# Editing a minibinder against an archaeal phosphopantetheine adenylyltransferase

Target, phosphopantetheine adenylyltransferase from Archaea: MWVYSGKTLILSIVRYCVQELNRVSTNRLKWVSVGGTFDVMHKGHWFLLEETFKVGDKAVVGITTDEFVSTMKKNHTVDTYRNRLSEVKSFLKEKGYLERAKIVPLYDPFGPTIDSDEIEGIIVSEETEVTAEVINKMRVERGKKPLLIFVITMVLADDGKPISSTRVRKQEVDRYGKLIG

Starting minibinder: MKKYKVTSVLIDKYGNRVIQPEDMYEDAVKELLEDYKGLGVLKITKEKDEDGNPVVIYEGEDFILRVTLKEIQ

Structure prediction before any mutation:
Amino acid sequence: MWVYSGKTLILSIVRYCVQELNRVSTNRLKWVSVGGTFDVMHKGHWFLLEETFKVGDKAVVGITTDEFVSTMKKNHTVDTYRNRLSEVKSFLKEKGYLERAKIVPLYDPFGPTIDSDEIEGIIVSEETEVTAEVINKMRVERGKKPLLIFVITMVLADDGKPISSTRVRKQEVDRYGKLIG
Amino acid sequence: MKKYKVTSVLIDKYGNRVIQPEDMYEDAVKELLEDYKGLGVLKITKEKDEDGNPVVIYEGEDFILRVTLKEIQ
């Protein structure tokens, strides 16, 4: 029986992911997107960004503006956009990703993802997966191809609970998820 | 020819997921499902989701691939 290869984008990505279970891949998407506030960067943010550059040759890295943050329901101080941008740039430079990144301010949850023909995938956390679903609904309504959605697991602290900026600010855990005190 | 919204969800050994919905015609669906068998699959299970849509589950050593087929039109 002949097995013939009808390739779709899904098949290429699934084959890539299966082949790259713990291995470096040469089959990256040209452009992917990742977004966030990146307040008090910790191992969860580092993991998200590292996974982004495993699957994309280049990435649009969206960072929420101070104005957009102010429209969110927040009970905590969030560092300024300038400082959050600086931390992201430093991480990307340290890891050698900076030249592969296009860093943009986000004035809304969607950024350039609803209109771009170049962005092929979006990297989100479990917390932000719903946003990716909305983006794909909007893209399909506009006649655009839906994005691949990469949902990254929450990185856990030593107590089995997720690392969060709030927990780091309260000194319950350090940025690596190690318990303090 | 029937058209489907095919949703493939790949879950790696770390729990990360790759989710791709794609509309395709029945002949392309059949081809895709056959091609998926070549991914080092150890077990194939067929189920239905809560809405009655067929689900094909491919299990490999370090991954699970869950494919939902929703007929559209």
């Amino acid at each position: 029986m002949w097995v013939y290869s009808g390739k779709t984008l899904i098949l290429s990505i699934v084959r890539y992911c299966v082949q790259e279970l713990n291995r470096v891949s040469t089959n990256r998407l040209k452009w992917v997107s990742v977004g966030g506030t990146f307040d008090v960067m910790h191992k969860g943010h580092w993991f998200l960004l590292e996974e982004t550059f495993k699957v994309g040759d280049k990435a649009v890295v969206g960072i929420t503006t101070d104005e957009f943050v102010s429209t969110m329901k927040k009970n905590h101080t969030v560092d300024t956009y300038r400082n959050r941008l600086s931390e992201v740039k430093s991480f990307l430079k340290e890891k050698g990703y900076l030249e592969r990144a296009k860093i943009v301010p986000l004035y809304d949850p969607f950024g350039p993802t609803i209109d771009s023909d170049e962005i092929e995938g979006i990297i989100v956390s479990e917390e932000t997966e719903v946003t990716a679903e909305v983006i794909n609904k909007m893209r399909v309504e506009r006649g655009k191809k839906p994005l691949l959605i990469f949902v990254i697991t929450m990185v856990l602290a030593d107590d089995g609970k997720p690392i969060s900026s709030t927990r780091v600010r309260k000194q319950e855990v350090d940025r690596y998820g190690k318990l303090i005190g | 020819m029937k058209k489907y919204k095919v949703t493939s969800v790949l879950i790696d050994k770390y729990g990360n997921r790759v989710i791709q919905p794609e509309d395709m015609y029945e002949d392309a669906v059949k081809e895709l499902l056959e091609d998926y068998k070549g991914l080092g699959v150890l077990k194939i299970t067929k189920e239905k989701d809560e809405d009655g849509n067929p689900v094909v589950i491919y299990e490999g050593e370090d991954f699970i691939l869950r494919v939902t087929l929703k007929e559209i039109q």

All structures and binding outcomes here are computational predictions, and none has been measured.

## The binder's strands, helix and loops

The first variant was Arg17→Met/Leu32→Met. Binder Arg17 formed a salt bridge with target Glu129, leaned against target Val151 and shared a backbone hydrogen bond with it, while Leu32 had no consistent target contact. Predicted binding was greatly reduced, and the variant could not be placed reliably. Methionine cannot form the salt bridge, a plausible cause, though the edits were not separated. The starting design remained the parent, the best design so far.

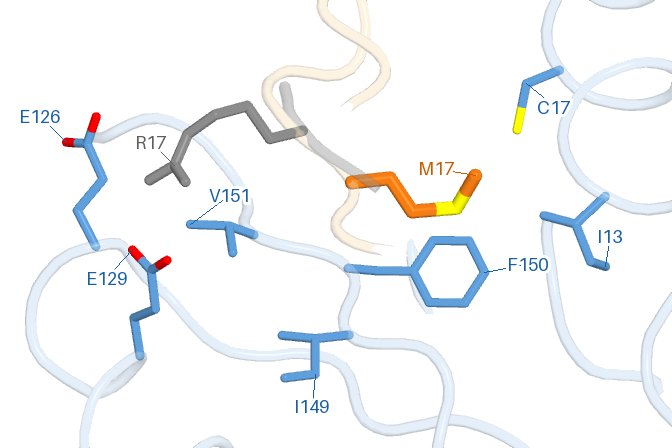
Arg17→Met on the parent's pose near target Glu129 and Val151, with the old side chain gray, the new one orange and target residues blue. The close-ups each come from a single predicted structure, whose polar contacts are dashed; the text goes by what most predictions agree on, which may be fewer bonds.

In Asp12→Asn/Glu31→Asp, binder Asp12 had no regular partner and Glu31 only grazed target Tyr4. These conservative edits sharply reduced predicted binding and left no dependable pose. Such sparse contacts do not explain the loss.

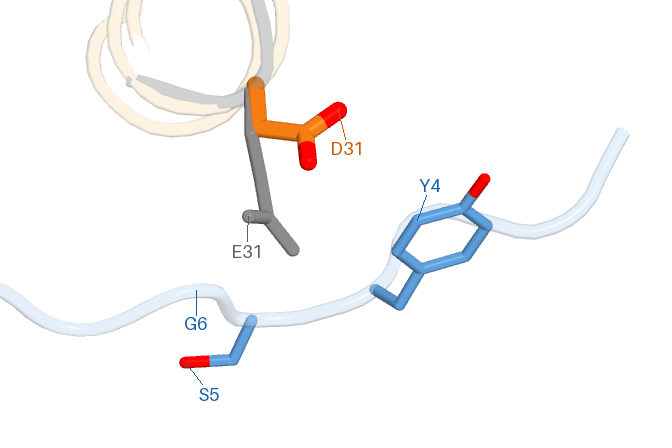
Glu31→Asp on the parent's pose, beside target Tyr4, Ser5 and Gly6.

Tyr14→Asn/Asp62→Ser changed two binder loops. Tyr14 brushed target Thr153, and Asp62 made no lasting contact. Predicted binding was reduced, with the placement again uncertain. An effect on the loops' own shape is possible, but the contacts offer little evidence.

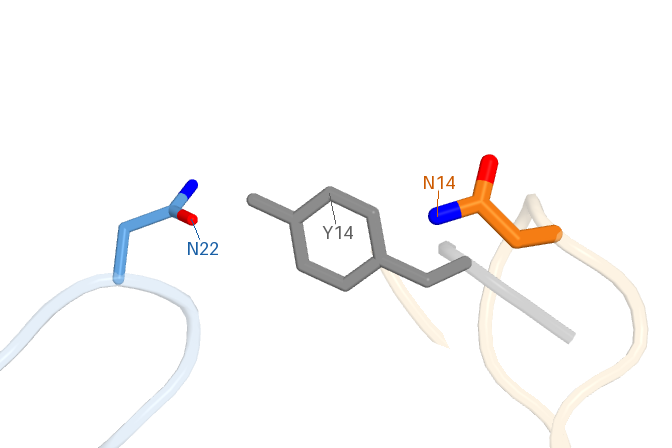
Tyr14→Asn on the parent's pose, with target Asn22.

Leu10→Phe altered a residue in the binder's first strand that rested against Val14 and Cys17 of a target helix. Predicted binding improved, and this variant became the parent. The phenylalanine kept the Cys17 contact but not the one with Val14. Its broad, flat ring may cover this hydrophobic surface better than leucine did.

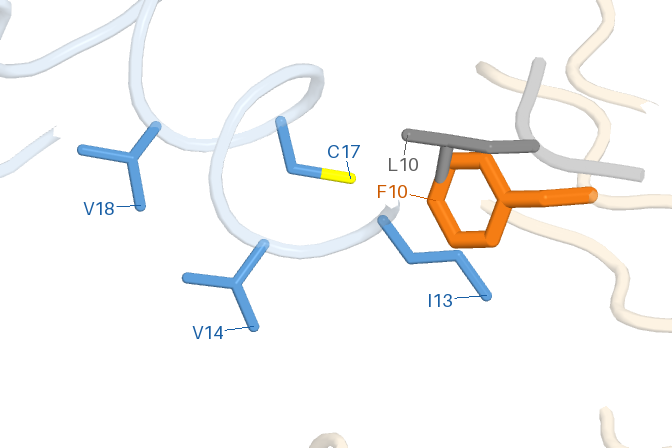
Leu10→Phe beside target Ile13, Val14, Cys17 and Val18.

On the same strand, Ser8→Lys replaced a serine with no steady hold on the target. The result was reduced predicted binding. The lysine found no partner either, and the binder shifted, bringing its Tyr14 against target Gly6. A long, charged side chain may be awkward to fit near the target's hydrophobic helix.

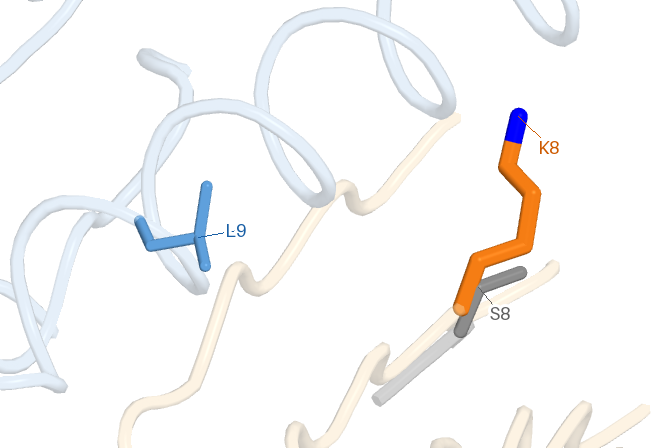
Ser8→Lys near target Leu9.

## The strand pairing and its neighbors

Binder Asn16, changed in Asn16→Trp, hydrogen-bonded to both the backbone and the side chain of target Thr153. Predicted binding was heavily reduced, and no convincing pose emerged. A small amide can donate and accept hydrogen bonds at close range, which a bulky indole probably could not reproduce here.

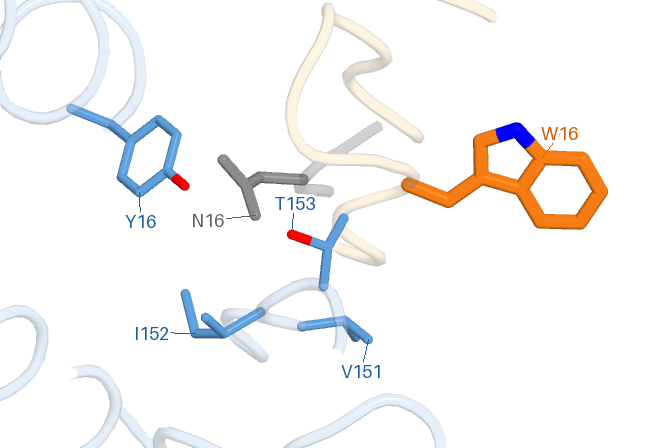
Asn16→Trp on the parent's pose, near target Val151, Ile152 and Thr153.

Arg17→Glu reversed the charge of the binder residue that paired with target Glu129 and lay along Val151. This single edit greatly reduced predicted binding, leaving the binder without a settled position. It probably exchanged attraction to Glu129 for repulsion, and it showed that Arg17 mattered by itself.

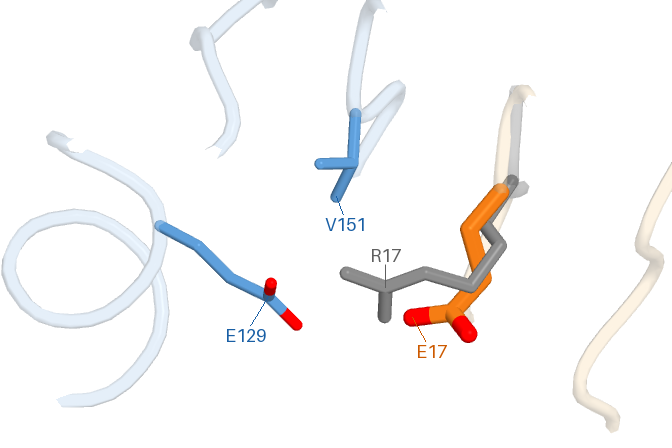
Arg17→Glu on the parent's pose, with target Glu129 and Val151.

Next came Pro21→Trp/Leu32→Val. Binder Pro21 sat against target Pro146, while Leu32 had no stable contact. Predicted binding was improved, and both edits were carried forward. In a shifted pose, Trp21 lay across target Asn136, Lys137 and Val140, and Val32 met target Tyr4. Binder Phe10 also reached target Tyr16, and binder Gln20 settled against target Ile13 and hydrogen-bonded to its backbone. The large ring probably covered helix surface that proline could not reach, but either edit may have produced the gain.

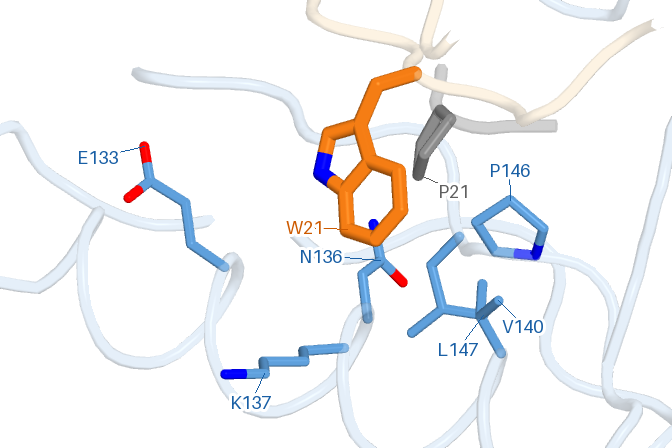
Pro21→Trp among target Glu133, Asn136, Lys137, Val140 and Pro146.

## Contacts with the target's helices

Ser8→Tyr enlarged a binder residue that now lightly touched target Ile13. Predicted binding was strongly reduced. The tyrosine reached target Ile10, but the binder moved. Its Asn16 gained a hydrogen bond to target Glu51 while losing the one to the Thr153 side chain, its Gln20 lost the bond to target Ile13, and its Trp21 left target Asn136. Together with the lysine result, this suggested that bulk at position 8 pushes the binder out of place.

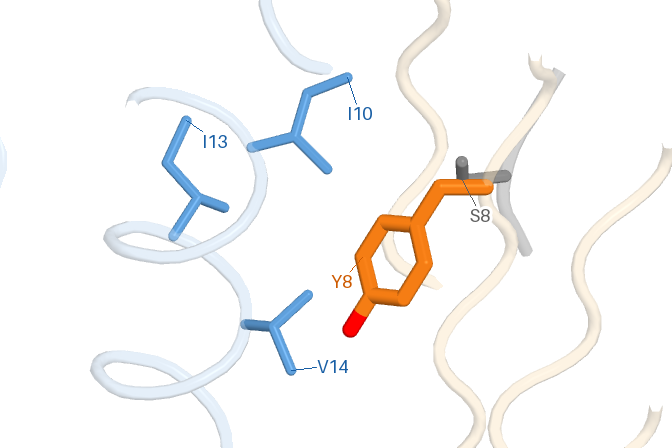
Ser8→Tyr beside target Ile10, Ile13 and Val14.

Arg17→Phe/Val32→Met replaced the binder's link to target Glu129 and Val151 along with the valine touching target Tyr4. A large reduction in predicted binding followed. The binder adopted another pose, with Phe17 against target Tyr16, Cys17, Glu20 and Leu148 and its backbone bonded to target Ile149. Met32 had no consistent partner. Arg17 may help set how the strands line up, although this variant did not isolate it.

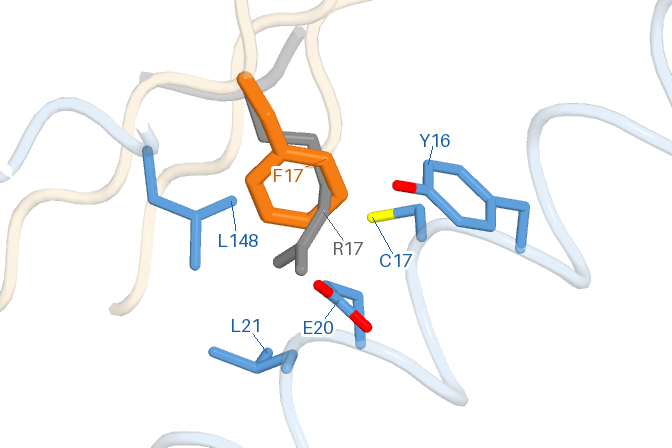
Arg17→Phe, with the old binder laid onto the new pose, near target Tyr16, Cys17, Glu20 and Leu148.

Phe10→Ile/Trp21→Glu exchanged two binder aromatics, Phe10 against target Tyr16 and Cys17, and Trp21 against target Asn136, Lys137 and Val140. Predicted binding was reduced. The isoleucine touched target Ile13, Val14 and Cys17, but the glutamate only skimmed target Val140 and Pro146. The pose moved, and binder Gln20 lost its hydrogen bond to target Ile13. Losing the surface covered by either ring could account for this.

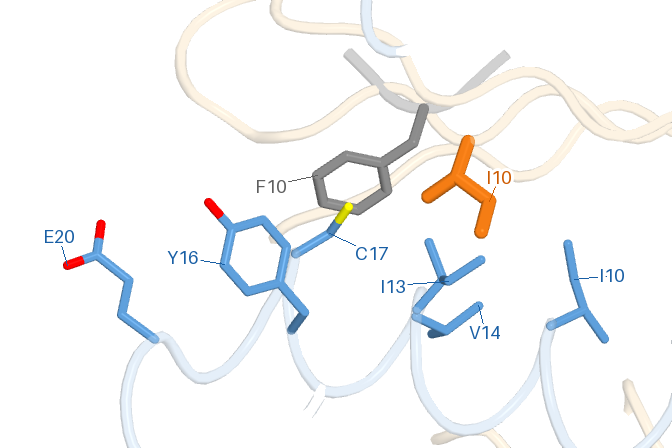
Phe10→Ile among target Ile13, Val14, Tyr16 and Cys17.

Neither binder residue edited in Ile11→Thr/Asp35→Glu had been in steady contact with the target. The pair improved predicted binding and became the new parent. Thr11 stayed out of contact, Glu35 rested on target Ile10, and binder Trp21 let go of target Val140. Glutamate's extra methylene may supply the reach to touch Ile10, though Thr11 could have contributed indirectly.

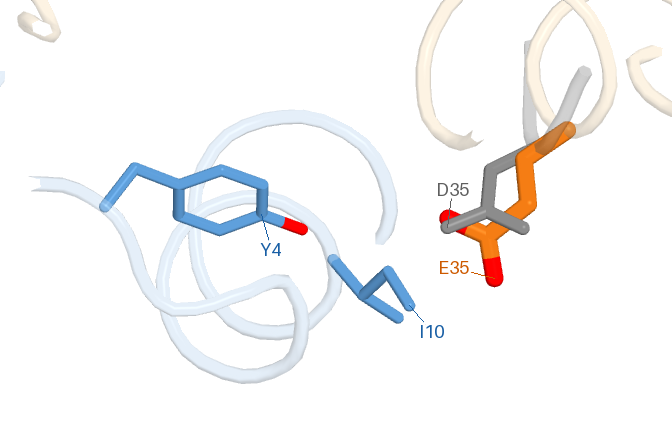
Asp35→Glu near target Tyr4 and Ile10.

## The center and edges of the interface

Asn16→Glu/Gln20→Ser changed two binder amides. Asn16 hydrogen-bonded to target Thr153, while Gln20 nestled among target Leu9, Ile13 and Leu148 and bonded to the Ile13 backbone. Predicted binding was sharply reduced, with no trustworthy pose. Glutamate lacks asparagine's donor group, and serine is probably too short to do glutamine's job, so either edit could be responsible.

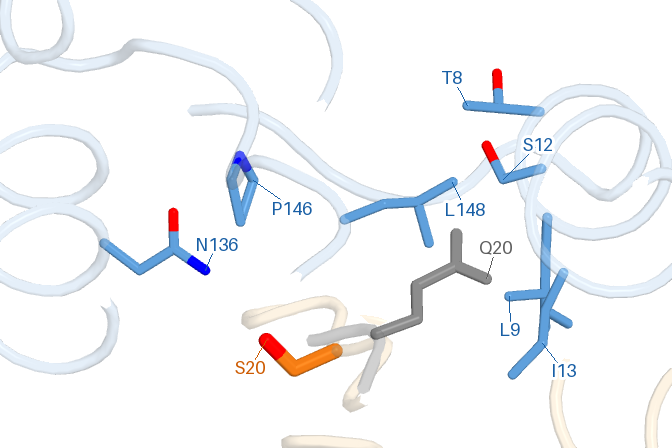
Gln20→Ser on the parent's pose, near target Leu9, Ile13 and Leu148.

Phe10→Asn acted alone on the binder ring that by now covered target Ile13, Tyr16 and Cys17. It reduced predicted binding. The asparagine made only glancing contact with Cys17, and as the pose shifted, binder Val18 lost target Tyr16 and binder Trp21 traded target Lys137 for Val140. A small polar side chain seemed a poor cover for this hydrophobic patch.

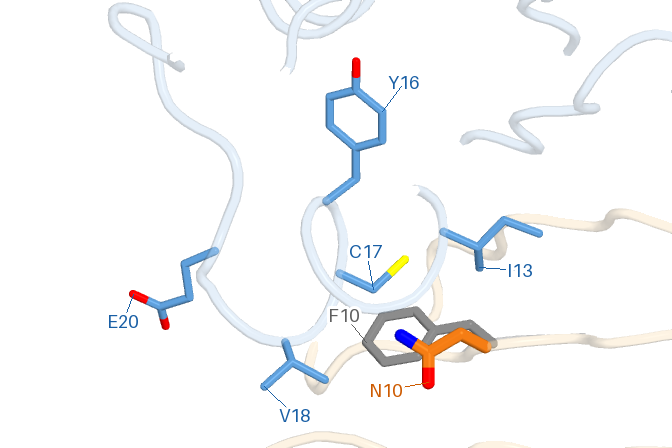
Phe10→Asn beside target Ile13, Tyr16 and Cys17.

In Ile19→Val/Glu35→Met, binder Ile19 shared a backbone hydrogen bond with target Ile149, and Glu35 touched target Ile10. Here predicted binding was reduced. Val19 kept the backbone bond, and Met35 met target Val14 instead. Despite some new contacts elsewhere, binder Glu22 and Asp23 both lost target Tyr4, including Asp23's backbone hydrogen bond. Loosening that edge may have outweighed the gains.

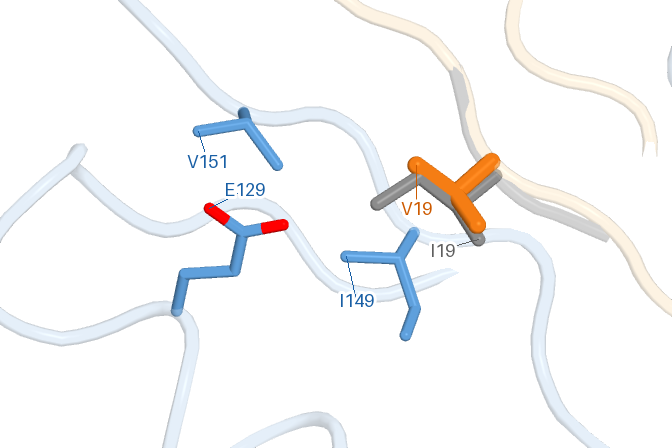
Ile19→Val with target Glu129, Ile149 and Val151.

Ile19→Val/Val32→Leu again shortened the binder residue bonded to target Ile149, and restored leucine where valine touched target Tyr4. Predicted binding was greatly reduced. Val19 retained its backbone bond, and Leu32 contacted target Ile10 instead of Tyr4. Binder Asp23 again lost its bond to target Tyr4, and binder Leu39 left target Cys17. The larger leucine may have disturbed the fit, but Val19 was common to both of these losses and was never tried alone.

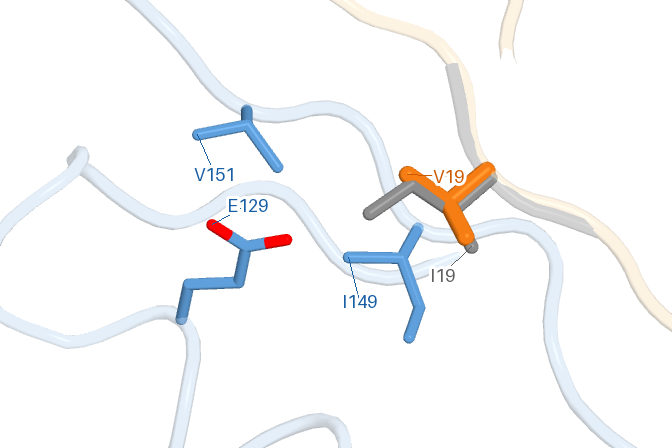
Ile19→Val near target Glu129, Ile149 and Val151.

## What this target wants from a binder

The best design carried Leu10→Phe/Ile11→Thr/Pro21→Trp/Leu32→Val/Asp35→Glu. Its predicted binding was greatly improved over the start, and its interface was modelled with confidence.

Final minibinder: MKKYKVTSVFTDKYGNRVIQWEDMYEDAVKEVLEEYKGLGVLKITKEKDEDGNPVVIYEGEDFILRVTLKEIQ

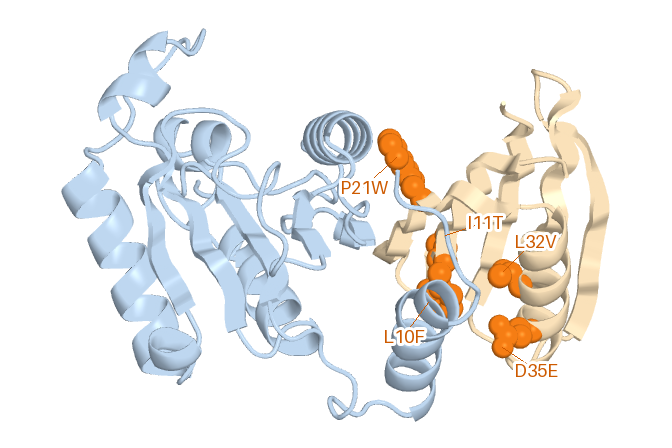
The final complex, with the target pale blue, the binder pale orange and the side chains that differ from the start as orange spheres.

The predictions favored a binder strand whose backbone paired with target Val151 and Ile149 through positions 17 and 19, and with target Tyr4 through position 23. Along it, they favored a small amide, Asn16, at target Thr153 and a long positive side chain, Arg17, at target Glu129. Single edits supported both. Keeping Gln20 by target Ile13 and keeping Ile19 were also favored, on evidence from paired edits only.

Against the target's helices, the predictions favored aromatic cover, most clearly binder Phe10 over target Ile13, Tyr16 and Cys17. Binder Trp21 ended up against target Glu133, Asn136, Lys137 and Pro146, compact Val32 against target Tyr4, and Glu35 against target Ile10. Each of those three arrived with another edit, so its own share remained uncertain.

The predictions disfavored bulk at binder positions 8 and 16, a negative charge at 17 and a small polar residue at 10. Edits that added a contact while disturbing the hydrogen bonds along the binder's second strand were predicted to cost more than they gained.